Side-chain swaps in a nanobody against a gammaproteobacterial protein

The surface this nanobody covers is a mostly helical patch on its target, a putative cytoplasmic protein from Gammaproteobacteria. A leucine, a tryptophan and a cysteine offer nonpolar surface there, among acidic and basic side chains. All structures and binding effects described here come from computational prediction, with nothing measured at the bench.

Target sequence: MSIQLKRIYDPVADNDGRRVLVDGMWPRGVKKADAALDDWYKSVAPSSDLRRWFGHDRDRWKKFCDCYRAELDASDNDDLVALREIVADQDVTLLFAARDTECNHAVVLKSWLEGAHERSAAHR

Starting nanobody: EVQLVESGGGLVQPGRSLTLSCAASGFTITNKIMGWYRQAPGKQRELVAAIYRDLSWYADSVKGRFTISRDNAKNSIYLQMNSLRPEDTALYYCAAFRSEDDSYYWGQGTQVTVSS

In silico complex, binder last:
């Protein structure tokens, strides 16, 4: 099982596995018919307040990561539960629209999923 | 309707402590990014401390001396200011980030003066 990150605008690849959009808003300029999505889990995205406060400001990146992890730790919404189940069973590509491929929420989500999976397995 | 009301400022001697309070009305602070800012004469307004859920962070100049806290039941935030210095003299503002227009709600401020 692996988790990859990819911009939704990048070409589809055979090794993408399950393609999952993790943005809270549909990406501009992408037709649903062309997206080759398996799932859209919009409720895993950062809260609107946190996302807008971050505003893609790299000076806020470290605090954004901390705050978003806190949101994820406190959440058990259906999208997040489903995403954790899928990641446990198969290869997944997390798709995002942000232009900054290093400082976006999908990076944090991937790290969190990898840690949550290991923690859950350890408790069993 | 949205209001932030600061209190607790005053004149104190260097080395002493003050606690600032900010009561919010018109919204619930629980999931809001809240903070304290200050503006000294002739300077730009600067972040002092901010809080979101269980996380807090501080300007380098106040780390170890100031502590921000939150009481959701009172819909209030606080700033405990210890080991006060003359350079902490400023008008202190409570702030809440408002996502609707990417700006802050501001209180009217409470003056802190640290002087012999």
């Amino acid at each position: 099982m692996s988790i990859q990150l990819k911009r939704i605008y990048d070409p589809v690849a055979d090794n993408d596995g399950r393609r999952v959009l993790v943005d809270g808003m549909w990406p501009r300029g992408v037709k649903k018919a062309d997206a080759a999505l398996d799932d859209w889990y919009k409720s895993v995205a950062p809260s609107s307040d946190l996302r807008r406060w971050f505003g893609h400001d790299r000076d806020r990146w470290k605090k954004f990561c901390d705050c978003y992890r806190a949101e994820l730790d406190a959440s058990d919404n259906d999208d997040l539960v489903a995403l954790r189940e899928i990641v446990a069973d198969q290869d997944v590509t997390l798709l995002f629209a942000a232009r900054d491929t290093e400082c976006n929420h999908a990076v944090v989500l991937k790290s969190w999923l990898e840690g949550a999976h290991e923690r859950s397995a350890a408790h069993r | 309707e949205v209001q932030l009301v600061e209190s607790g400022g005053g004149l104190v001697q260097p080395g002493r402590s003050l606690t600032l309070s900010c009561a919010a009305s018109g919204f619930t602070i629980t999931n809001k990014i809240m903070g304290w800012y200050r503006q000294a004469p002739g300077k730009q307004r600067e972040l002092v401390a901010a809080i979101y859920r269980d996380l807090s962070w501080y300007a380098d100049s106040v780390k170890g001396r100031f502590t921000i806290s939150r009481d959701n039941a009172k819909n209030s935030i606080y700033l405990q200011m210890n080991s006060l210095r003359p350079e902490d003299t400023a008008l202190y503002y409570c702030a809440a980030f408002r996502s609707e227009d990417d700006s802050y709600y501001w209180g009217q401020g409470t003056q802190v003066t640290v002087s012999s």

Numbering is sequential along each chain, following no antibody scheme. At the start, the binder's CDR1 meets target Asp49, Leu50 and Trp53, CDR2 lies mainly along target Lys63 to Glu71, and CDR3 gathers around target Arg52. Every swap is made in the binder, on the best design so far, the incumbent, and is judged against it.

Design 1. The pair p.Leu55Val + p.Asp102Glu is predicted to boost binding. In CDR2, valine rests against target Asp66 and Cys67, as leucine does. In CDR3, the longer glutamate keeps the salt bridge to target Arg52 and adds packing against it, while binder Glu100 gains a backbone hydrogen bond to that arginine. Either swap could be responsible, and both carry forward.

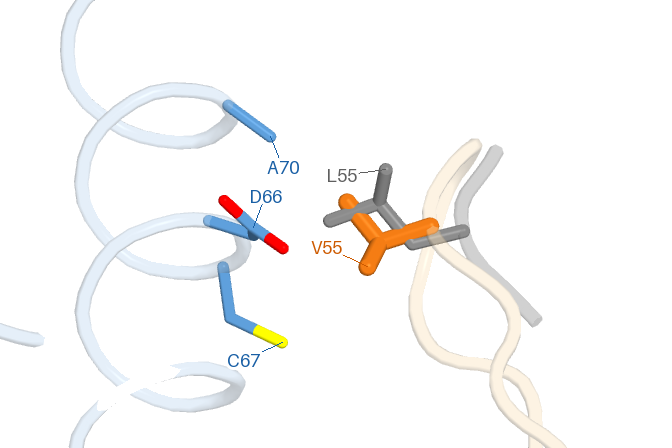
The p.Leu55Val swap, old side chain gray and new orange, with target Asp66, Cys67 and Ala70 in blue. Throughout, dashed lines are the polar contacts of just the one model drawn; the description keeps to bonds found in a majority of the models.

Design 2. The swap p.Ile33Trp is computed to be strongly unfavorable. Isoleucine in CDR1 sits against target Trp53, whereas the tryptophan variant cannot be placed reliably. An indole is probably too bulky for this space.

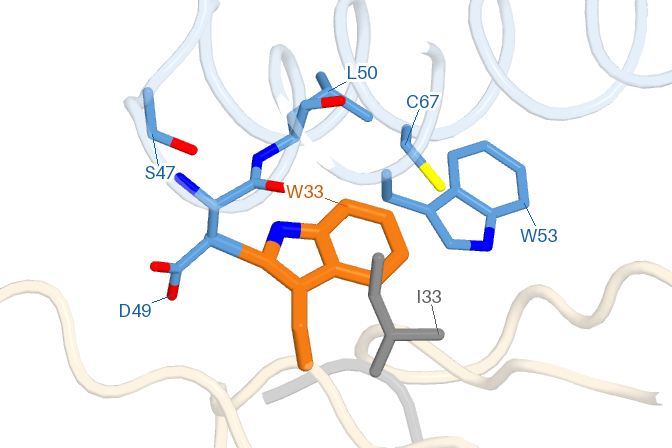
The p.Ile33Trp swap near target Leu50 and Trp53.

Design 3. With p.Tyr52Arg + p.Val55Tyr, the nanobody is expected to be a far weaker binder. In the incumbent, these CDR2 residues together cover target Asp66, Cys67 and Glu71, and the tyrosine hydrogen-bonds to that glutamate. The variant has no dependable binding geometry, so I cannot divide the blame.

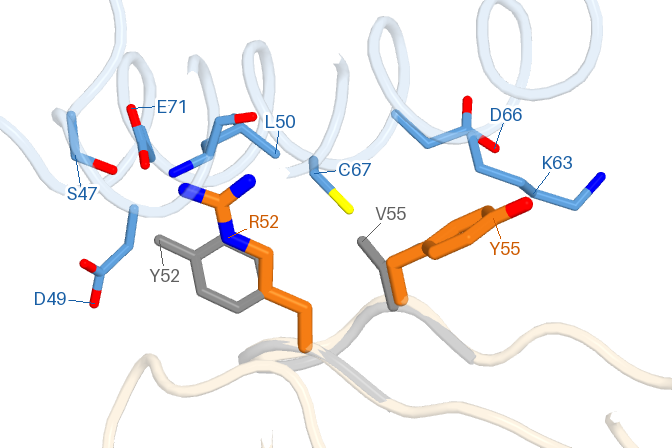
The p.Tyr52Arg + p.Val55Tyr variant overlaid on the earlier pose, with target Asp66, Cys67 and Glu71.

Design 4. The combination p.Asp54Thr + p.Trp57Phe is computed to be about neutral, and the incumbent stays. In CDR2, threonine grazes target Ala70, where aspartate has no steady partner. Phenylalanine keeps target Lys63 but gives up the tryptophan's contacts with target Trp53 and Cys67, and binder Glu100 loses its backbone hydrogen bond. The contacts do not explain why these losses cost so little.

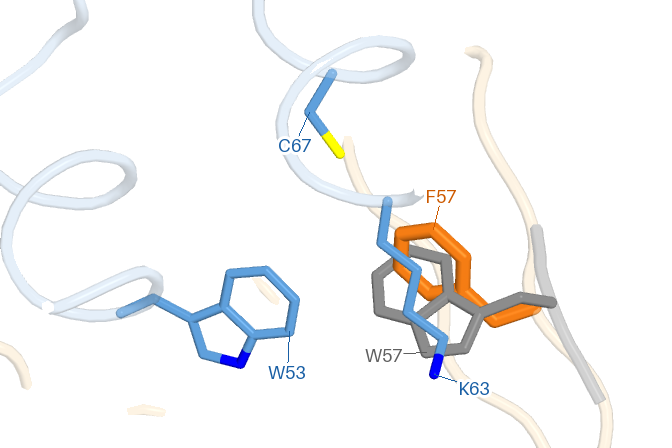
The p.Trp57Phe swap with target Trp53, Lys63 and Cys67.

Design 5. The CDR1 swap p.Asn31Arg is computed to be favorable and joins the incumbent. Both side chains only brush target Asp49, although binder Tyr52 now also touches target Leu50. A positive charge near the aspartate may help at a distance, but no new salt bridge appears.

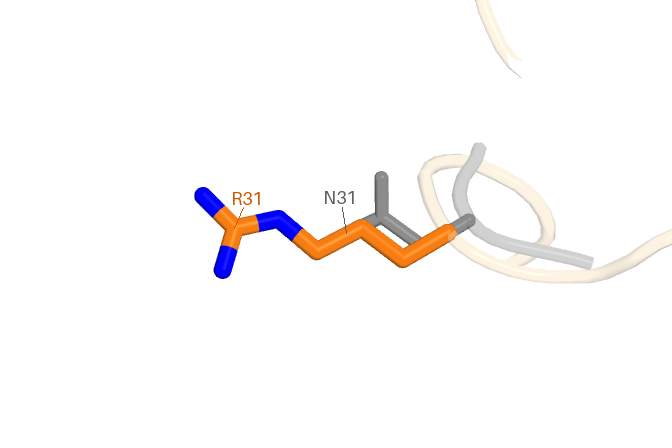
The p.Asn31Arg swap, with no target residue close enough to draw.

Design 6. On its own, p.Tyr52Arg is predicted to diminish binding sharply. The incumbent's tyrosine hydrogen-bonds to target Ser47 and Glu71 and lies against target Leu50, Cys67 and Glu71. With arginine, no convincing complex emerges. Although arginine could in principle pair with the glutamate, charge seems a poor substitute for the ring and its hydroxyl.

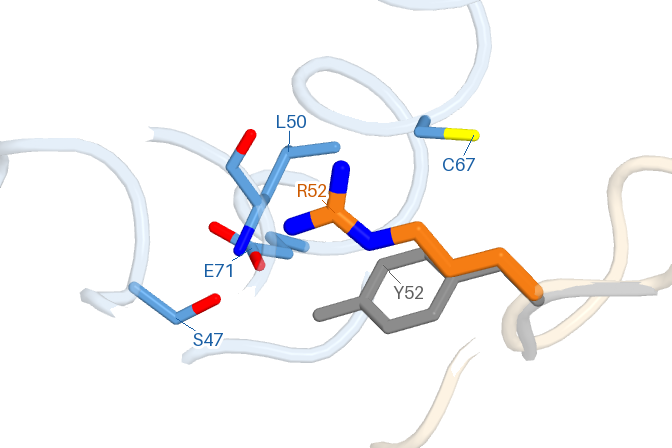
The p.Tyr52Arg variant overlaid on the earlier pose, with target Ser47, Leu50, Cys67 and Glu71.

Design 7. The p.Tyr52Glu + p.Trp57Tyr variant is expected to be a much weaker binder. It replaces both aromatic residues that touch target Cys67, and its position on the target becomes uncertain. Repulsion from target Glu71 is plausible, as is poorer coverage of target Trp53 by the smaller ring, but neither is isolated.

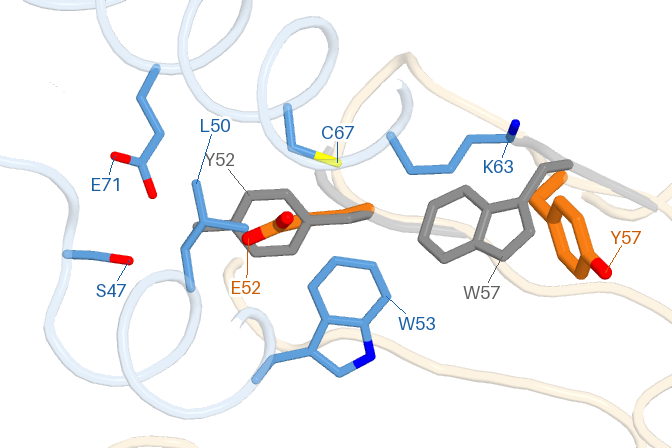
The p.Tyr52Glu + p.Trp57Tyr variant overlaid on the earlier pose, with target Trp53, Cys67 and Glu71.

Design 8. In CDR3, p.Tyr104Asp is computed to be highly unfavorable. The tyrosine only skims target Trp53 and Arg60, yet aspartate leaves the nanobody without a trustworthy placement. Such light contacts hardly explain the loss; perhaps the ring supports the loop's shape.

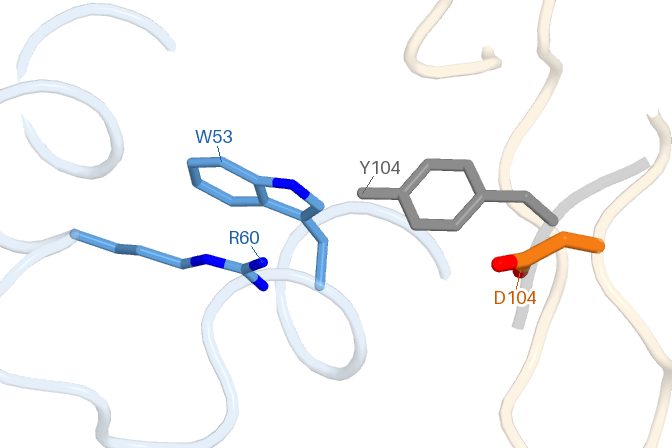
The p.Tyr104Asp variant overlaid on the earlier pose, with target Trp53 and Arg60.

Design 9. With p.Ser99Ala, the nanobody is expected to be a stronger binder and becomes the incumbent. This CDR3 position keeps its packing against target Asp49 and Arg52 and its backbone hydrogen bond to the latter. Serine's hydrogen bond to target Asp49 goes, as does the contact between binder Tyr52 and target Leu50. No added contact explains the gain, though a methyl group may be cheaper to bury than a hydroxyl.

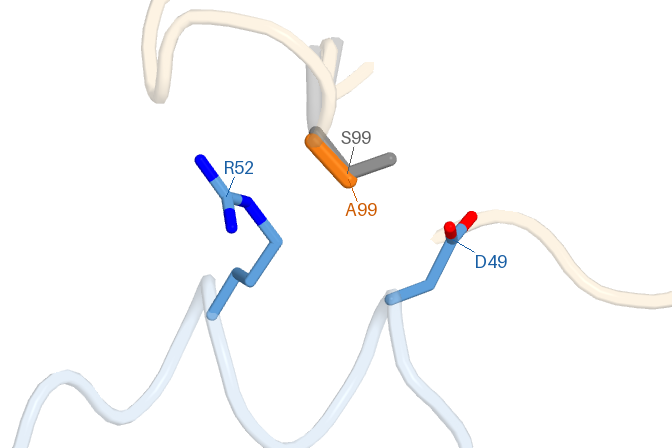
The p.Ser99Ala swap beside target Asp49 and Arg52.

Design 10. The CDR3 swap p.Phe97Trp is predicted to diminish binding greatly. Either ring lies against target Arg52 and Trp53, and tryptophan adds a hydrogen bond to the backbone of target Asp49. However, binder Glu102 stops packing against the arginine, suggesting that the larger ring disturbs its surroundings more than the bond repays.

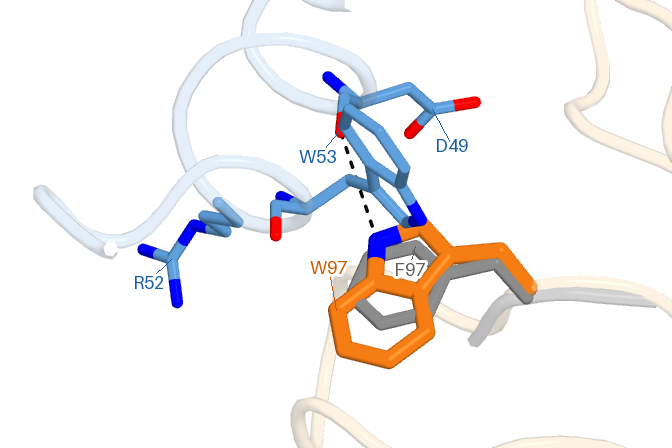
The p.Phe97Trp swap among target Asp49, Arg52 and Trp53.

Design 11. The swap p.Tyr52Ile is computed to be very unfavorable. Tyrosine links target Ser47 and Glu71 by hydrogen bonds while covering target Cys67, but the isoleucine variant finds no reliable fit. A shorter, branched hydrocarbon presumably cannot reproduce that reach and polarity.

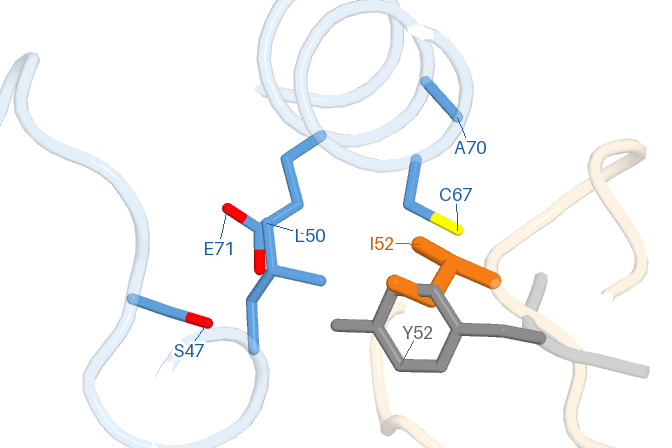
The p.Tyr52Ile swap near target Ser47, Cys67 and Glu71.

Design 12. Together, p.Tyr52Phe + p.Val55Leu are predicted to diminish binding substantially. Phenylalanine retains the packing against target Cys67 and Glu71 but, lacking a hydroxyl, forfeits both hydrogen bonds. Leucine keeps valine's partners and also reaches target Ala70. The missing hydroxyl is a tempting explanation, but the leucine could equally be responsible.

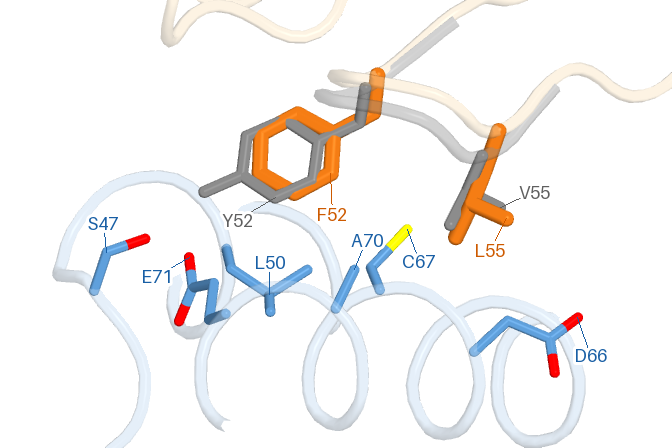
The p.Tyr52Phe + p.Val55Leu swaps with target Ser47, Asp66, Cys67, Ala70 and Glu71.

Design 13. A nanobody carrying p.Glu102Asp + p.Tyr104Pro is expected to be a far weaker binder. The salt bridge and packing at target Arg52 dwindle to a glancing touch, and proline loses tyrosine's light contacts. Binder Ala99 gains contact with target Ser48 and a backbone hydrogen bond to target Asp49, but binder Glu100 now sits near that like-charged aspartate. CDR3 appears to shift, through either swap or both.

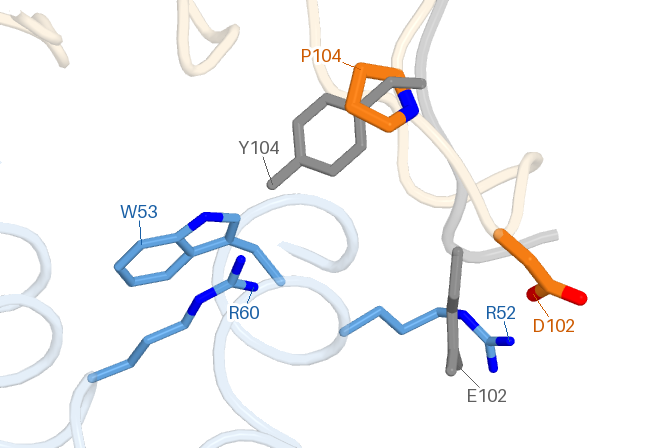
The p.Glu102Asp + p.Tyr104Pro swaps with target Arg52, Trp53 and Arg60.

Design 14. The pair p.Ile33Leu + p.Glu102Asp is computed to be strongly unfavorable. Leucine holds target Trp53 but loses target Leu50, which binder Tyr52 picks up. Aspartate keeps the salt bridge to target Arg52 without glutamate's packing. Both swaps seem to loosen the fit, and their shares are unknown.

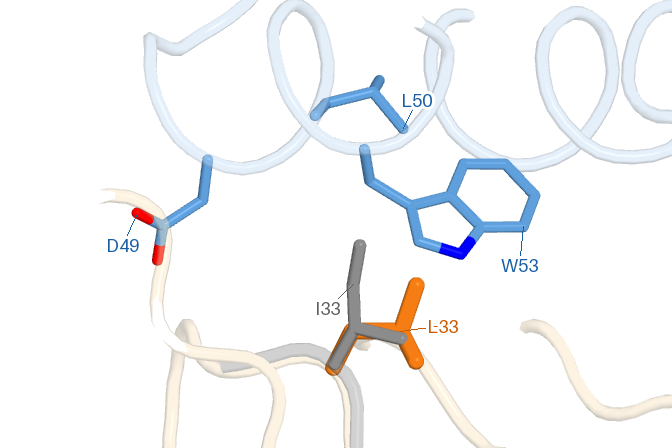
The p.Ile33Leu swap near target Asp49, Leu50 and Trp53.

Design 15. In CDR1, p.Lys32Arg is predicted to diminish binding severely. Lysine forms a salt bridge with target Asp49, while arginine makes no consistent target contact. Since the charge is unchanged, the size and geometry of the charged tip probably matter.

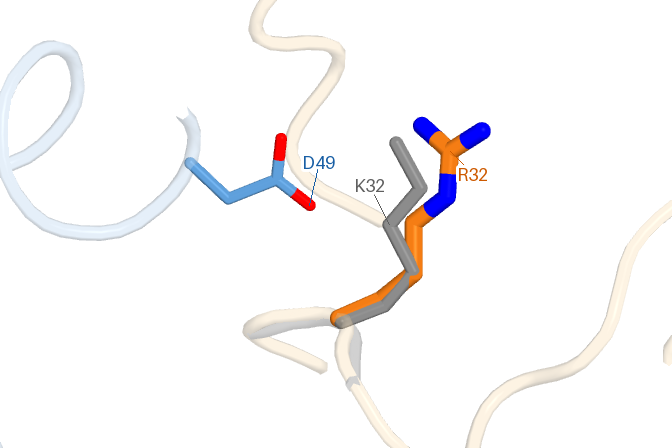
The p.Lys32Arg swap beside target Asp49.

Design 16. With p.Val55Leu alone, the nanobody is expected to be a much weaker binder. Both residues touch target Asp66 and Cys67, but binder Arg53 loses its contact with target Ala70, so leucine may crowd CDR2. This supports a role for valine in design 1, and it means that design 12 cannot establish the value of the tyrosine hydroxyl.

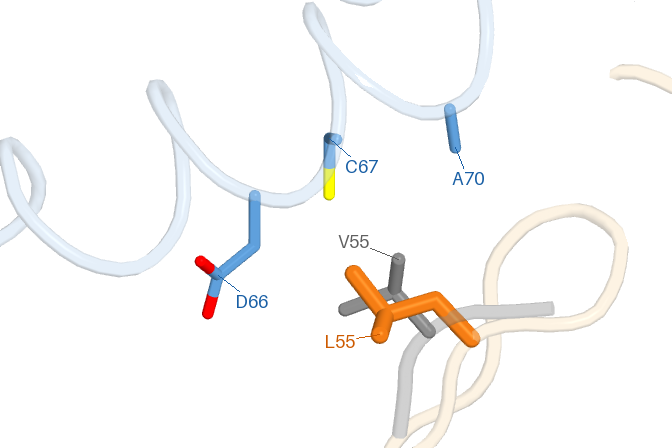
The p.Val55Leu swap with target Asp66, Cys67 and Ala70.

Design 17. By itself, p.Trp57Phe is computed to be highly unfavorable. Tryptophan spans target Trp53, Lys63 and Cys67, while phenylalanine reaches only the lysine. Lost coverage is a likely cause, yet design 4 tolerates the same loss. Its threonine at binder position 54, or its earlier background, may make the difference.

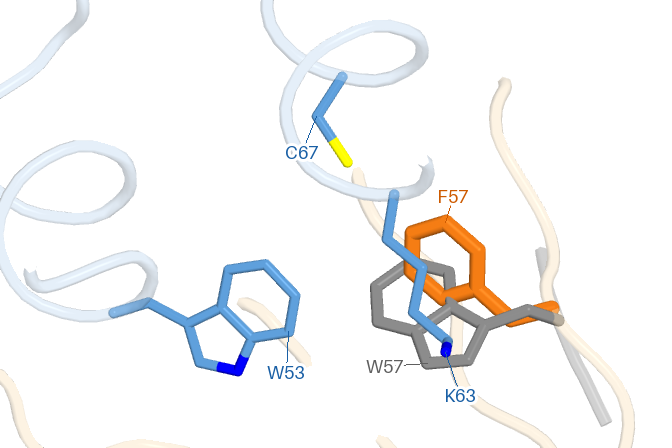
The p.Trp57Phe swap beside target Trp53, Lys63 and Cys67.

Design 18. The swap p.Ala99Glu is predicted to diminish binding greatly. Glutamate preserves alanine's contacts, packs against target Ser48, and hydrogen-bonds to that serine and to the backbone of target Asp49. It also brings its negative charge close to the aspartate's, and the repulsion probably outweighs those additions.

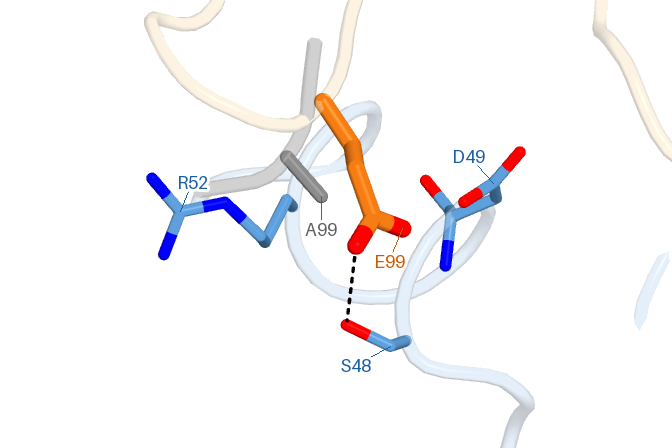
The p.Ala99Glu swap among target Ser48, Asp49 and Arg52.

Design 19. The CDR2 swap p.Arg53His is predicted to leave binding about unchanged and is not kept. Histidine lies against target Ala70 and Glu71 just as arginine does, and binder Tyr52 regains target Leu50. This position seems to supply packing more than charge pairing.

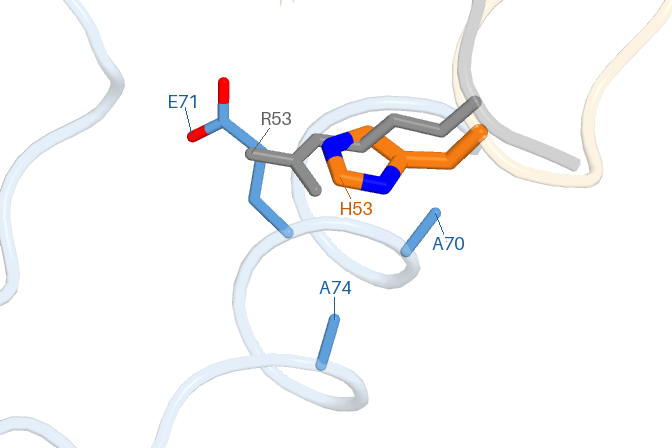
The p.Arg53His swap near target Ala70, Glu71 and Ala74.

The best overall is design 9, which carries p.Asn31Arg + p.Leu55Val + p.Ser99Ala + p.Asp102Glu. It is expected to be a far stronger binder than the start, although its modelled interface is only moderately confident.

Final nanobody: EVQLVESGGGLVQPGRSLTLSCAASGFTITRKIMGWYRQAPGKQRELVAAIYRDVSWYADSVKGRFTISRDNAKNSIYLQMNSLRPEDTALYYCAAFRAEDESYYWGQGTQVTVSS

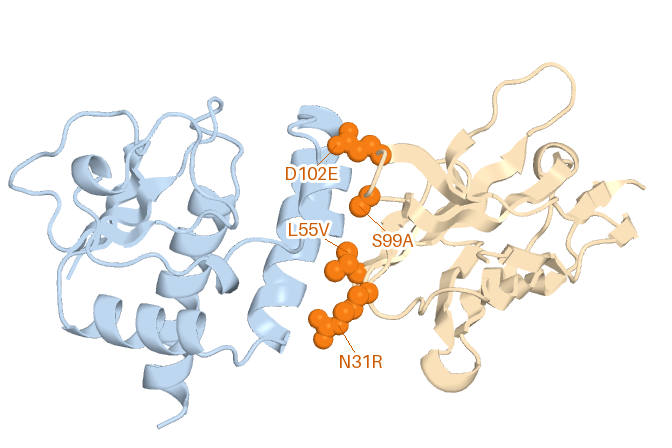
The whole final complex, target pale blue and binder pale orange, with side chains that differ from the start as orange spheres.

For this target, the predictions favor a closely fitted cover over its nonpolar residues. On the binder, that means Ile33 against target Leu50 and Trp53, Phe97 against target Arg52 and Trp53, compact Val55 over target Asp66 and Cys67, and, at least in the final background, broad Trp57. Binder Tyr52 combines packing with hydrogen bonds to target Ser47 and Glu71, and every design replacing it fares much worse.

Around the target's charges, the predictions favor binder Lys32 paired with target Asp49, with binder Arg31 and a small, nonpolar Ala99 nearby. Binder Glu102 appears to suit target Arg52, though it is never varied alone. Binder Tyr104 is worth keeping despite its light contacts, while binder position 53 accepts arginine or histidine. The predictions disfavor extra bulk at binder positions 33, 55 and 97 and acidic residues at 99 and 104, even where the new side chain adds a hydrogen bond.